Side-chain replacements at the interface of a nanobody with a Microvirga DUF5655 protein

The target is a DUF5655 domain-containing protein from Microvirga, with the sequence: MSHLRAICATDAVCPEFNPDWIEQKIIRAYVQLAAGPDYLETTRTVTVARLGSFEINLTEDIEAAMAGLPRFWLKLRSRTNDAEIDSIGWHEFDEDELAAAVAFVWEVAHRLQTLH

The starting binder is a nanobody (VHH) of 125 residues: QVQLQESGGGLVQAGGSLRLSCTTSGFTLSKLLMSWFRQAPGEEREFVGEIGPGTSVTRYADSVKGRFTISRDNAKNTFYLQMNSLKTEDTAVYYCARSKNPRVWPISERFYDPWGQGTQVTVSS

Residues are numbered sequentially along each chain, not by an antibody scheme. The site centres on a target strand running from Glu84 to Trp90, which presents both the acidic Asp86 and the hydrophobic Ile88. The target's Trp73 and the loop residues Gly68, Leu69 and Pro70 form a largely nonpolar patch, while helical positions contribute Asp96, Glu97, Ala100, Phe104, Glu107 and Arg111. The nanobody meets the loop and Trp73 with CDR2, and spreads CDR3 across the site.

All structures and outcomes described here are computed predictions, and none has been checked by experiment. In each round, a script makes replacements in the best design so far, and the variant is compared with that design.

Round 1. The binder receives p.Arg103Ser and p.Ser108Phe, both in CDR3. Arg103 forms salt bridges with target Asp94 and Glu97, whereas Ser108 only grazes target Asp86 and Arg111. Computed binding goes down, and the starting design is retained. The variant has no reliable pose. Removing a positive charge from an acidic patch could be responsible, as could placing a bulky ring beside charged residues.

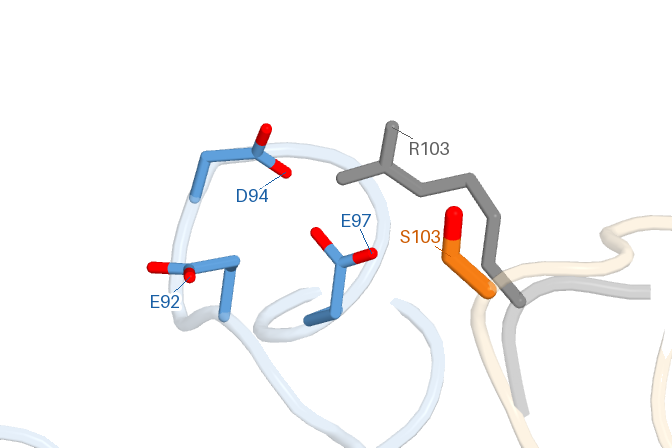
Binder p.Arg103Ser is shown with the old side chain in gray, the new one in orange, and target Glu92, Asp94 and Glu97 in blue. Each close-up shows one of several predicted models, with close polar atoms joined by dashes; only those that persist from model to model count as bonds in the text.

Round 2. In CDR2, p.Val57Leu is paired with p.Arg59His. Val57 rests against target Gly68 and Leu69, and Arg59 lies on target Trp73. The variant is predicted to bind far worse and is set aside. Its contacts are uncertain, but leucine may be too long to sit against the loop, and histidine too short to cover the indole as arginine does.

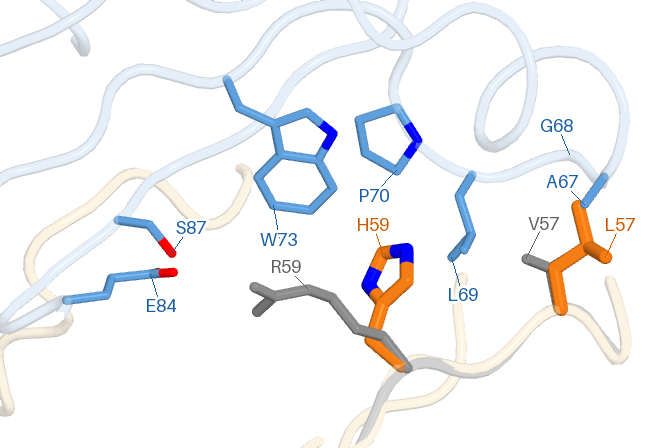
Binder p.Val57Leu and p.Arg59His are laid onto the earlier pose beside target Gly68, Leu69 and Trp73.

Round 3. The replacements p.Arg59Met and p.Arg103Tyr remove two binder arginines, one lying on target Trp73 and the other paired with target Asp94 and Glu97. The result is inferior by the score and is not kept. No dependable placement emerges. Losing two positive charges against an acidic surface is a plausible cause, although their shares cannot be separated.

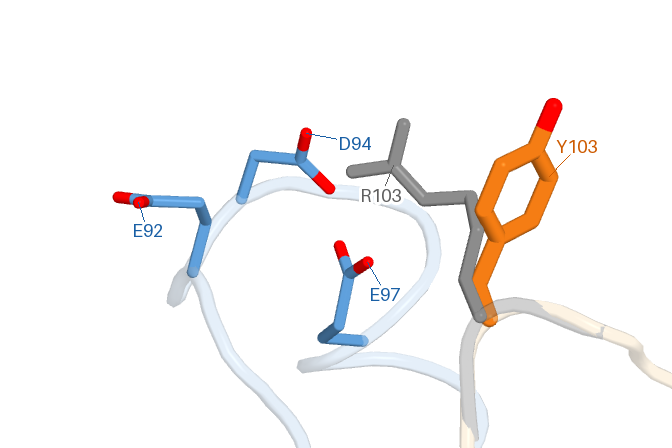
Binder p.Arg103Tyr appears with target Glu92, Asp94 and Glu97.

Round 4. A single CDR3 replacement, p.Arg110Tyr, alters a residue that forms salt bridges with target Asp86 and Glu107 while lying near the like charge of target Arg111. Predicted affinity is much lower, so arginine stays. The new pose is unresolved. Tyrosine presumably leaves the two acids without a positive partner, and its ring may also be hard to accommodate.

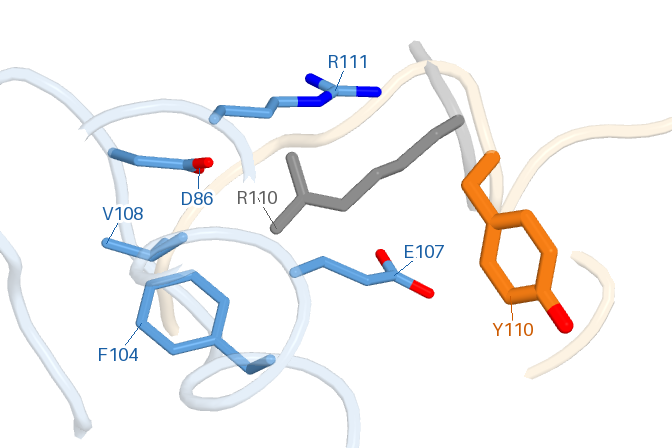
Binder p.Arg110Tyr is superimposed on the earlier pose near target Asp86, Glu107 and Arg111.

Round 5. Here p.Ser108Arg accompanies p.Phe111Leu in CDR3. Ser108 makes only glancing contact with target Asp86 and Arg111, while binder Phe111 packs against target Ile88 and Phe104. The pair is predicted to be very harmful and is dropped. Without a trustworthy structure, either change could be at fault: leucine offers less surface to the hydrophobic patch, and arginine needs more room than serine.

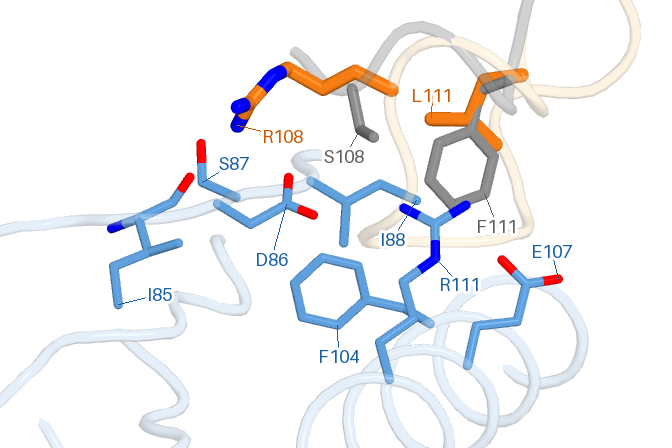
Binder p.Ser108Arg and p.Phe111Leu are overlaid on the earlier pose with target Asp86, Ile88, Phe104 and Glu107.

Round 6. The CDR3 replacements are p.Trp105Met and p.Arg110Glu. Trp105 contacts target Leu69, Pro70 and Trp73 and shares a backbone hydrogen bond with target Gly89; Arg110 pairs with target Asp86 and Glu107. Computed binding falls steeply, and neither change is adopted. The binder cannot be placed with confidence. Glutamate would probably repel the two acids, and methionine lacks the broad, flat face of tryptophan.

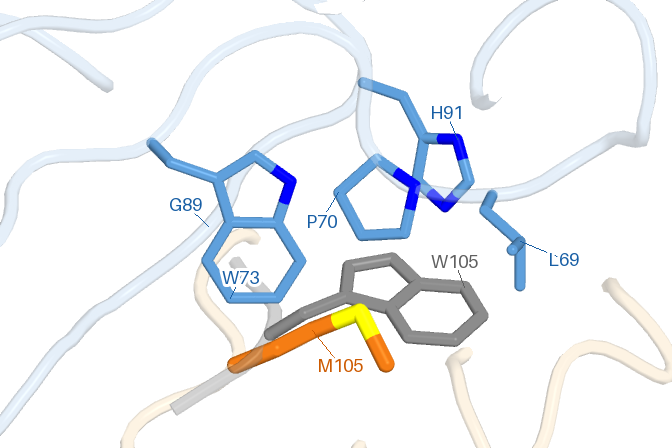
Binder p.Trp105Met is drawn with target Leu69, Pro70, Trp73 and Gly89.

Round 7. With p.Ile107Asn, a CDR3 side chain that leans on target Asp86 becomes polar at roughly the same size. This variant is far inferior by the score and is discarded. Its geometry is uncertain, but the loss suggests that nonpolar packing or support for the loop's shape matters here, even beside a charged target residue.

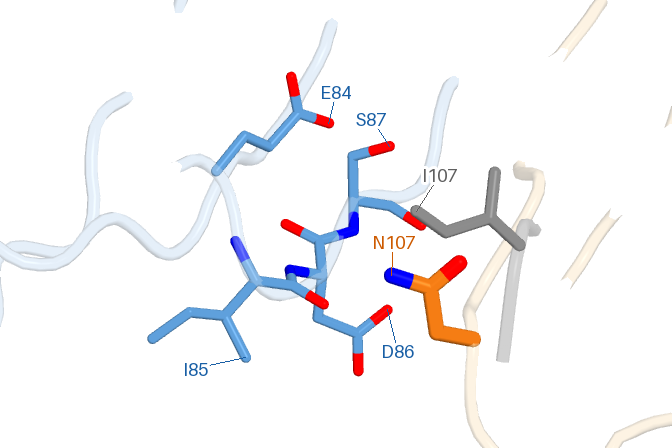
Binder p.Ile107Asn is laid onto the earlier pose along target Glu84 to Ser87.

Round 8. The replacement p.Thr58Trp enlarges a CDR2 residue that only brushes target Leu69. The nanobody is predicted to bind much worse, and the change is rejected. No new contacts can be assigned. Since threonine has little contact to lose, the likelier explanation is that the indole crowds the target loop or distorts CDR2.

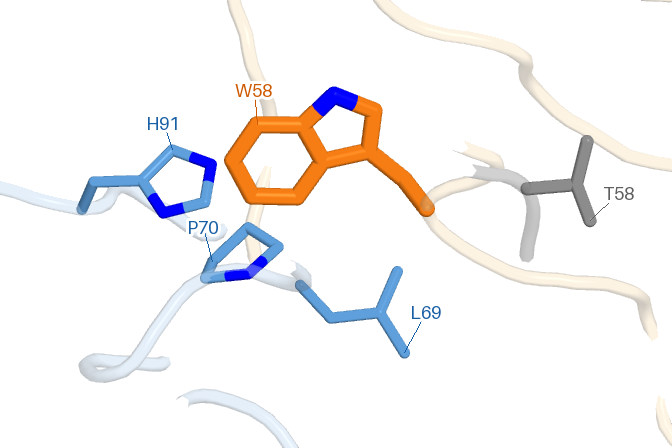
Binder p.Thr58Trp is superimposed on the earlier pose beside target Leu69, Pro70 and His91.

Round 9. CDR2 receives p.Thr58Ala and CDR3 receives p.Arg103Lys. Thr58 scarcely reaches target Leu69, and Arg103 bridges target Asp94 and Glu97. Predicted affinity is higher, making this the best design so far. Ala58 remains marginal to the interface, while Lys103 forms a salt bridge with target Asp96 and lies against Glu97. Lysine may suit the geometry of this acidic patch, or the smaller residue may ease CDR2; the gain belongs to the pair.

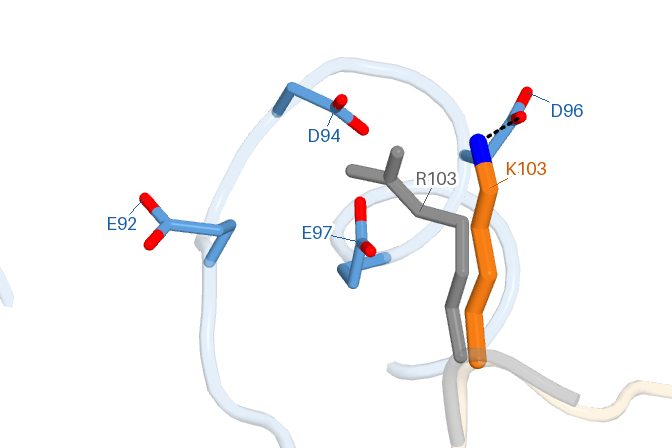
Binder p.Arg103Lys is shown among target Glu92, Asp94, Asp96 and Glu97.

Round 10. In CDR3, p.Ser108Arg is combined with p.Arg110Asn. Ser108 hardly contacts target Asp86, whereas Arg110 pairs with target Asp86 and Glu107, close to target Arg111. Computed binding goes up, and both replacements are carried forward. Arg108 takes over both salt bridges and packs against target Asp86 and Phe104, though it too lies near Arg111. Asn110 hydrogen-bonds to target Glu107, and binder Pro106 gains contact with target Ile88. The positive charge has in effect moved to a position where it seems to pack better. This also casts suspicion on p.Phe111Leu in round 5, although that variant carried arginines at both 108 and 110, which may itself be unfavorable.

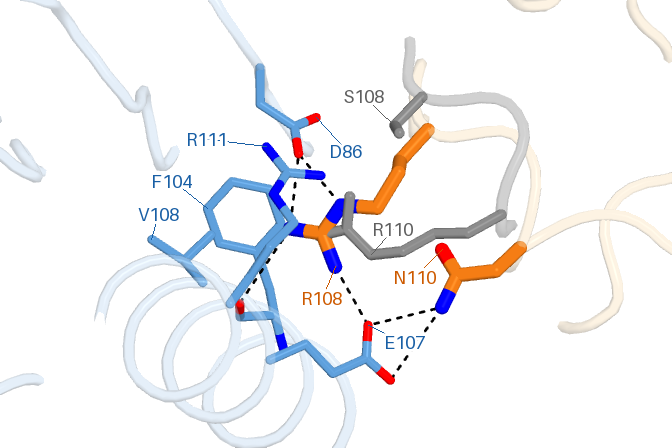
Binder p.Ser108Arg and p.Arg110Asn appear with target Asp86, Phe104, Glu107 and Arg111.

Round 11. The next pair is p.Arg59Tyr and p.Trp105Leu. Besides lying on target Trp73, binder Arg59 now has a salt bridge to Glu84 and a hydrogen bond to Ser87. Binder Trp105 covers target Leu69, Pro70, Trp73 and Gly89. Predicted affinity is far lower, and the round 10 design stands. No clear pose is obtained. Tyrosine cannot supply the salt bridge, and leucine probably covers too little of the nonpolar patch.

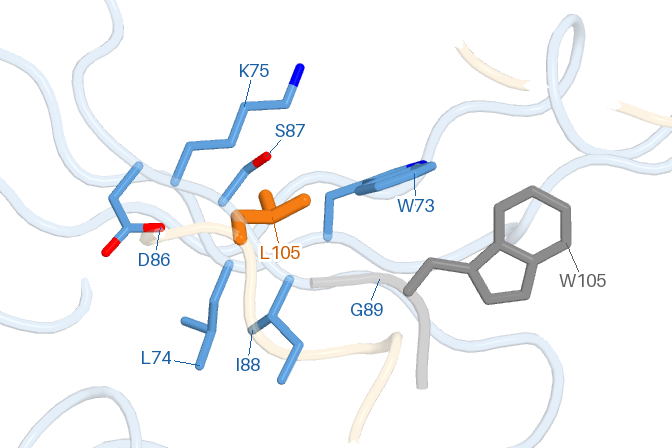
Binder p.Trp105Leu is overlaid on the earlier pose with target Trp73, Ser87, Ile88 and Gly89.

Round 12. On its own, p.Asn110Ser shortens the CDR3 residue that hydrogen-bonds to target Glu107. The replacement is predicted to be helpful and joins the best design so far. Serine bonds to the same glutamate, so the contacts do not explain the gain. With binder Arg108 supplying the charge, a compact polar group may simply fit more easily.

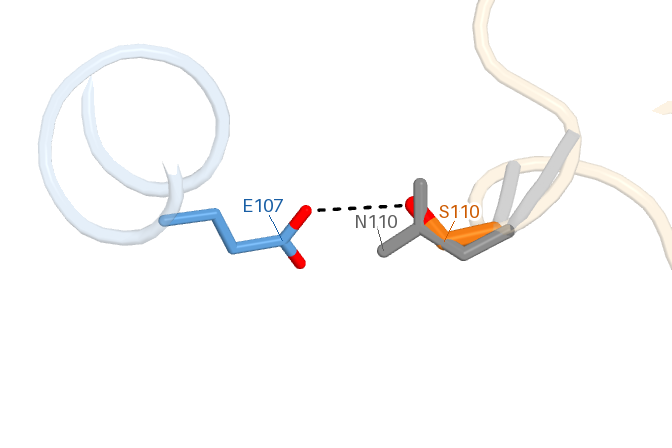
Binder p.Asn110Ser is drawn beside target Glu107.

Round 13. Adjacent CDR3 residues change through p.Pro106Arg and p.Ile107Val. Pro106 sits on target Ile88, while Ile107 contacts target Asp86 and makes a backbone hydrogen bond with target Ser87. Computed binding drops sharply, and the variant is abandoned. Its placement is unreliable. Losing proline may loosen the segment that pairs with the target strand, with the added charge and the shorter valine as other possible costs.

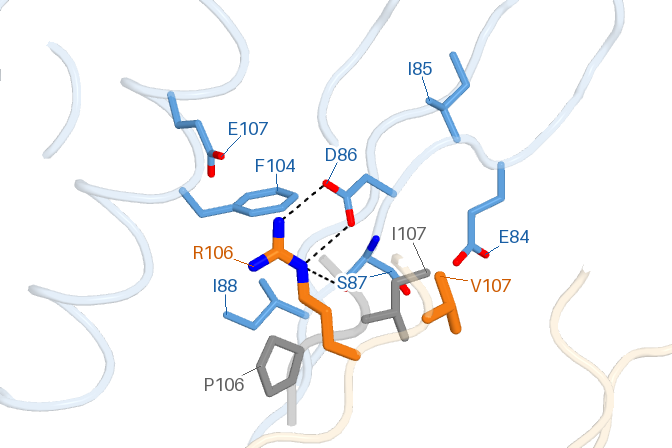
Binder p.Pro106Arg and p.Ile107Val are shown with target Asp86, Ser87 and Ile88.

Round 14. The replacement p.Phe111Tyr adds a hydroxyl to the CDR3 ring that rests on target Ile88 and Phe104. The variant is predicted to bind worse, so phenylalanine remains. Tyr111 keeps the Ile88 contact and hydrogen-bonds to target Glu107, but no longer packs against Phe104. Binder Lys103 also loses its packing on target Glu97, as does binder Val104 on target Glu97 and Ala100. Accommodating the hydroxyl appears to shift CDR3, at a cost that the new hydrogen bond does not repay.

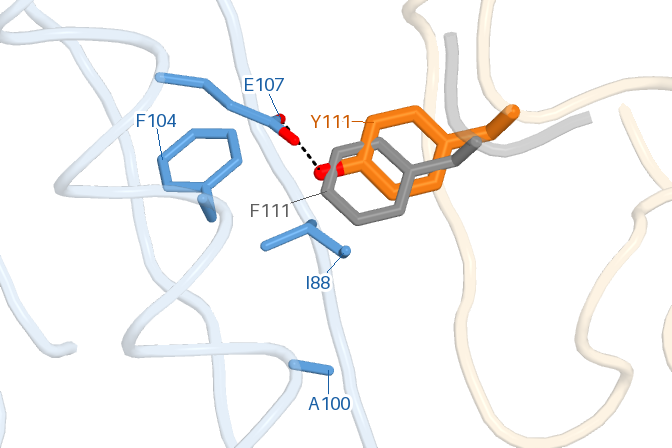
Binder p.Phe111Tyr appears with target Ile88, Ala100, Phe104 and Glu107.

Round 15. This round joins p.Arg59Met with p.Trp105Tyr. Arg59 engages target Trp73 and Ser87, and Trp105 spans target Leu69, Pro70, Trp73 and Gly89. By the score, the variant is greatly inferior, and it is not retained. Its contacts cannot be established. Methionine would give up the side-chain hydrogen bond to Ser87, while tyrosine, although aromatic, may be too small or too polar to stand in for the indole.

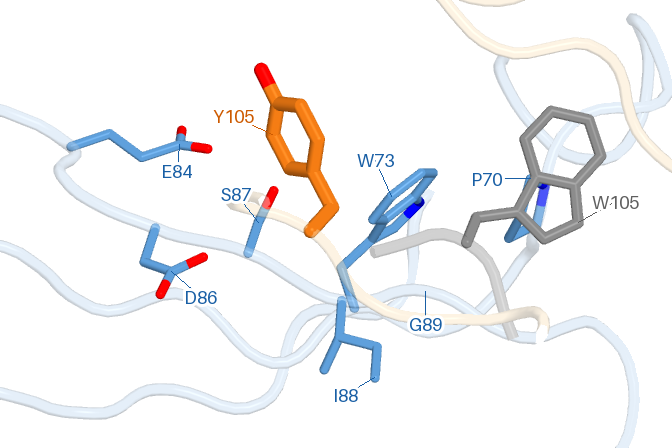
Binder p.Trp105Tyr is laid onto the earlier pose near target Pro70, Trp73 and Gly89.

Round 16. In CDR2, p.Val57Trp puts a large aromatic residue where valine meets target Gly68 and Leu69. It is predicted to be strongly harmful, and valine is kept. No convincing pose results. Together with round 2, which included leucine here, the outcome suggests that there is little spare room against the target loop.

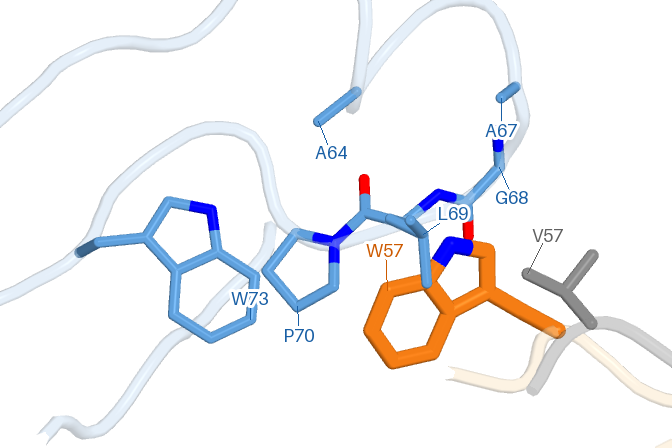
Binder p.Val57Trp is superimposed on the earlier pose with target Ala67, Gly68, Leu69 and Pro70.

Round 17. CDR3 receives p.Lys103His and p.Trp105Phe. Lys103 pairs with target Asp96 and lies along Glu97; Trp105 occupies the patch around target Pro70 and Trp73. Predicted affinity is much lower, leaving the best design so far unchanged. The bound geometry is again uncertain. Histidine, mostly uncharged at neutral pH, would probably forfeit the salt bridge, and phenylalanine offers less packing surface than tryptophan.

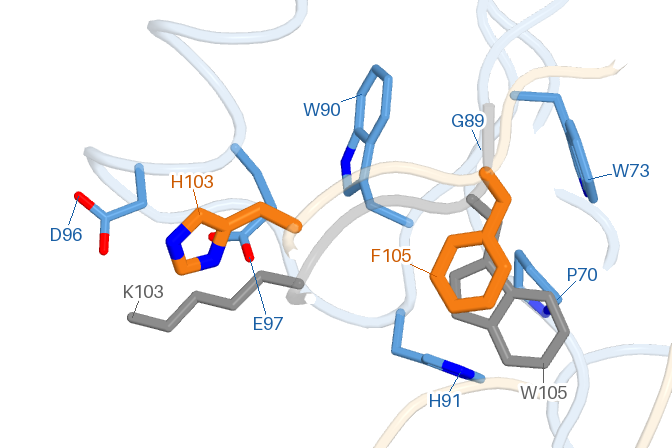
Binder p.Lys103His and p.Trp105Phe are drawn with target Pro70, Trp73, Asp96 and Glu97.

The highest-ranked design of the series is that of round 12, which differs from the start by p.Thr58Ala, p.Arg103Lys, p.Ser108Arg and p.Arg110Ser. It is predicted to bind far better than the starting nanobody, and its interface is modelled with confidence.

Its sequence is: QVQLQESGGGLVQAGGSLRLSCTTSGFTLSKLLMSWFRQAPGEEREFVGEIGPGTSVARYADSVKGRFTISRDNAKNTFYLQMNSLKTEDTAVYYCARSKNPKVWPIRESFYDPWGQGTQVTVSS

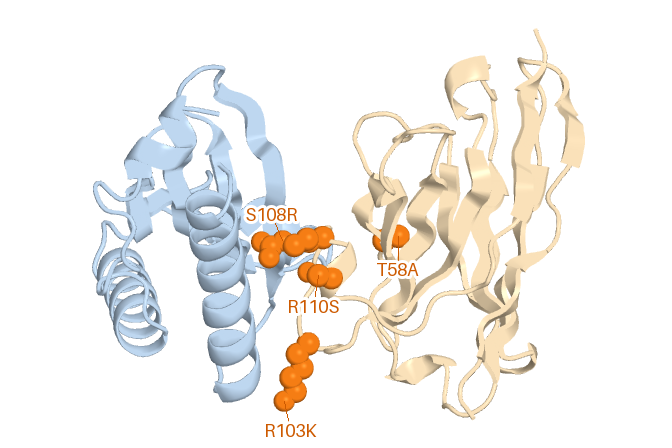
The whole final complex shows the target in pale blue and the binder in pale orange, with side chains that differ from the start as orange spheres.

Against this target, the predictions favor a CDR3 that pairs with the exposed strand and surrounds it with nonpolar side chains. Binder Trp105 and Ile107 make the backbone hydrogen bonds to target Gly89 and Ser87, and the tryptophan ring covers target Leu69, Pro70 and Trp73. Binder Val104, Pro106 and Phe111 gather around target Ile88, with Phe111 also reaching Phe104. In CDR2, the preferred arrangement is a compact valine at 57, a small residue at 58, and arginine at 59 against target Trp73. Every variant lacking binder Arg59, Trp105 or Pro106 ranks lower, but each carries a second replacement, so their individual importance remains an inference.

The predictions also favor a positive charge at each of two acidic patches: lysine at binder position 103 for target Asp96 and Glu97, and arginine at binder position 108 for target Asp86 and Glu107. With that arginine in place, binder position 110 is best served by a small hydrogen-bonding residue such as serine. The binder changes to avoid are bulk at 57 or 58, a polar side chain such as asparagine at 107, a hydroxyl on the ring at 111, and any replacement that leaves either acidic patch without a positive partner.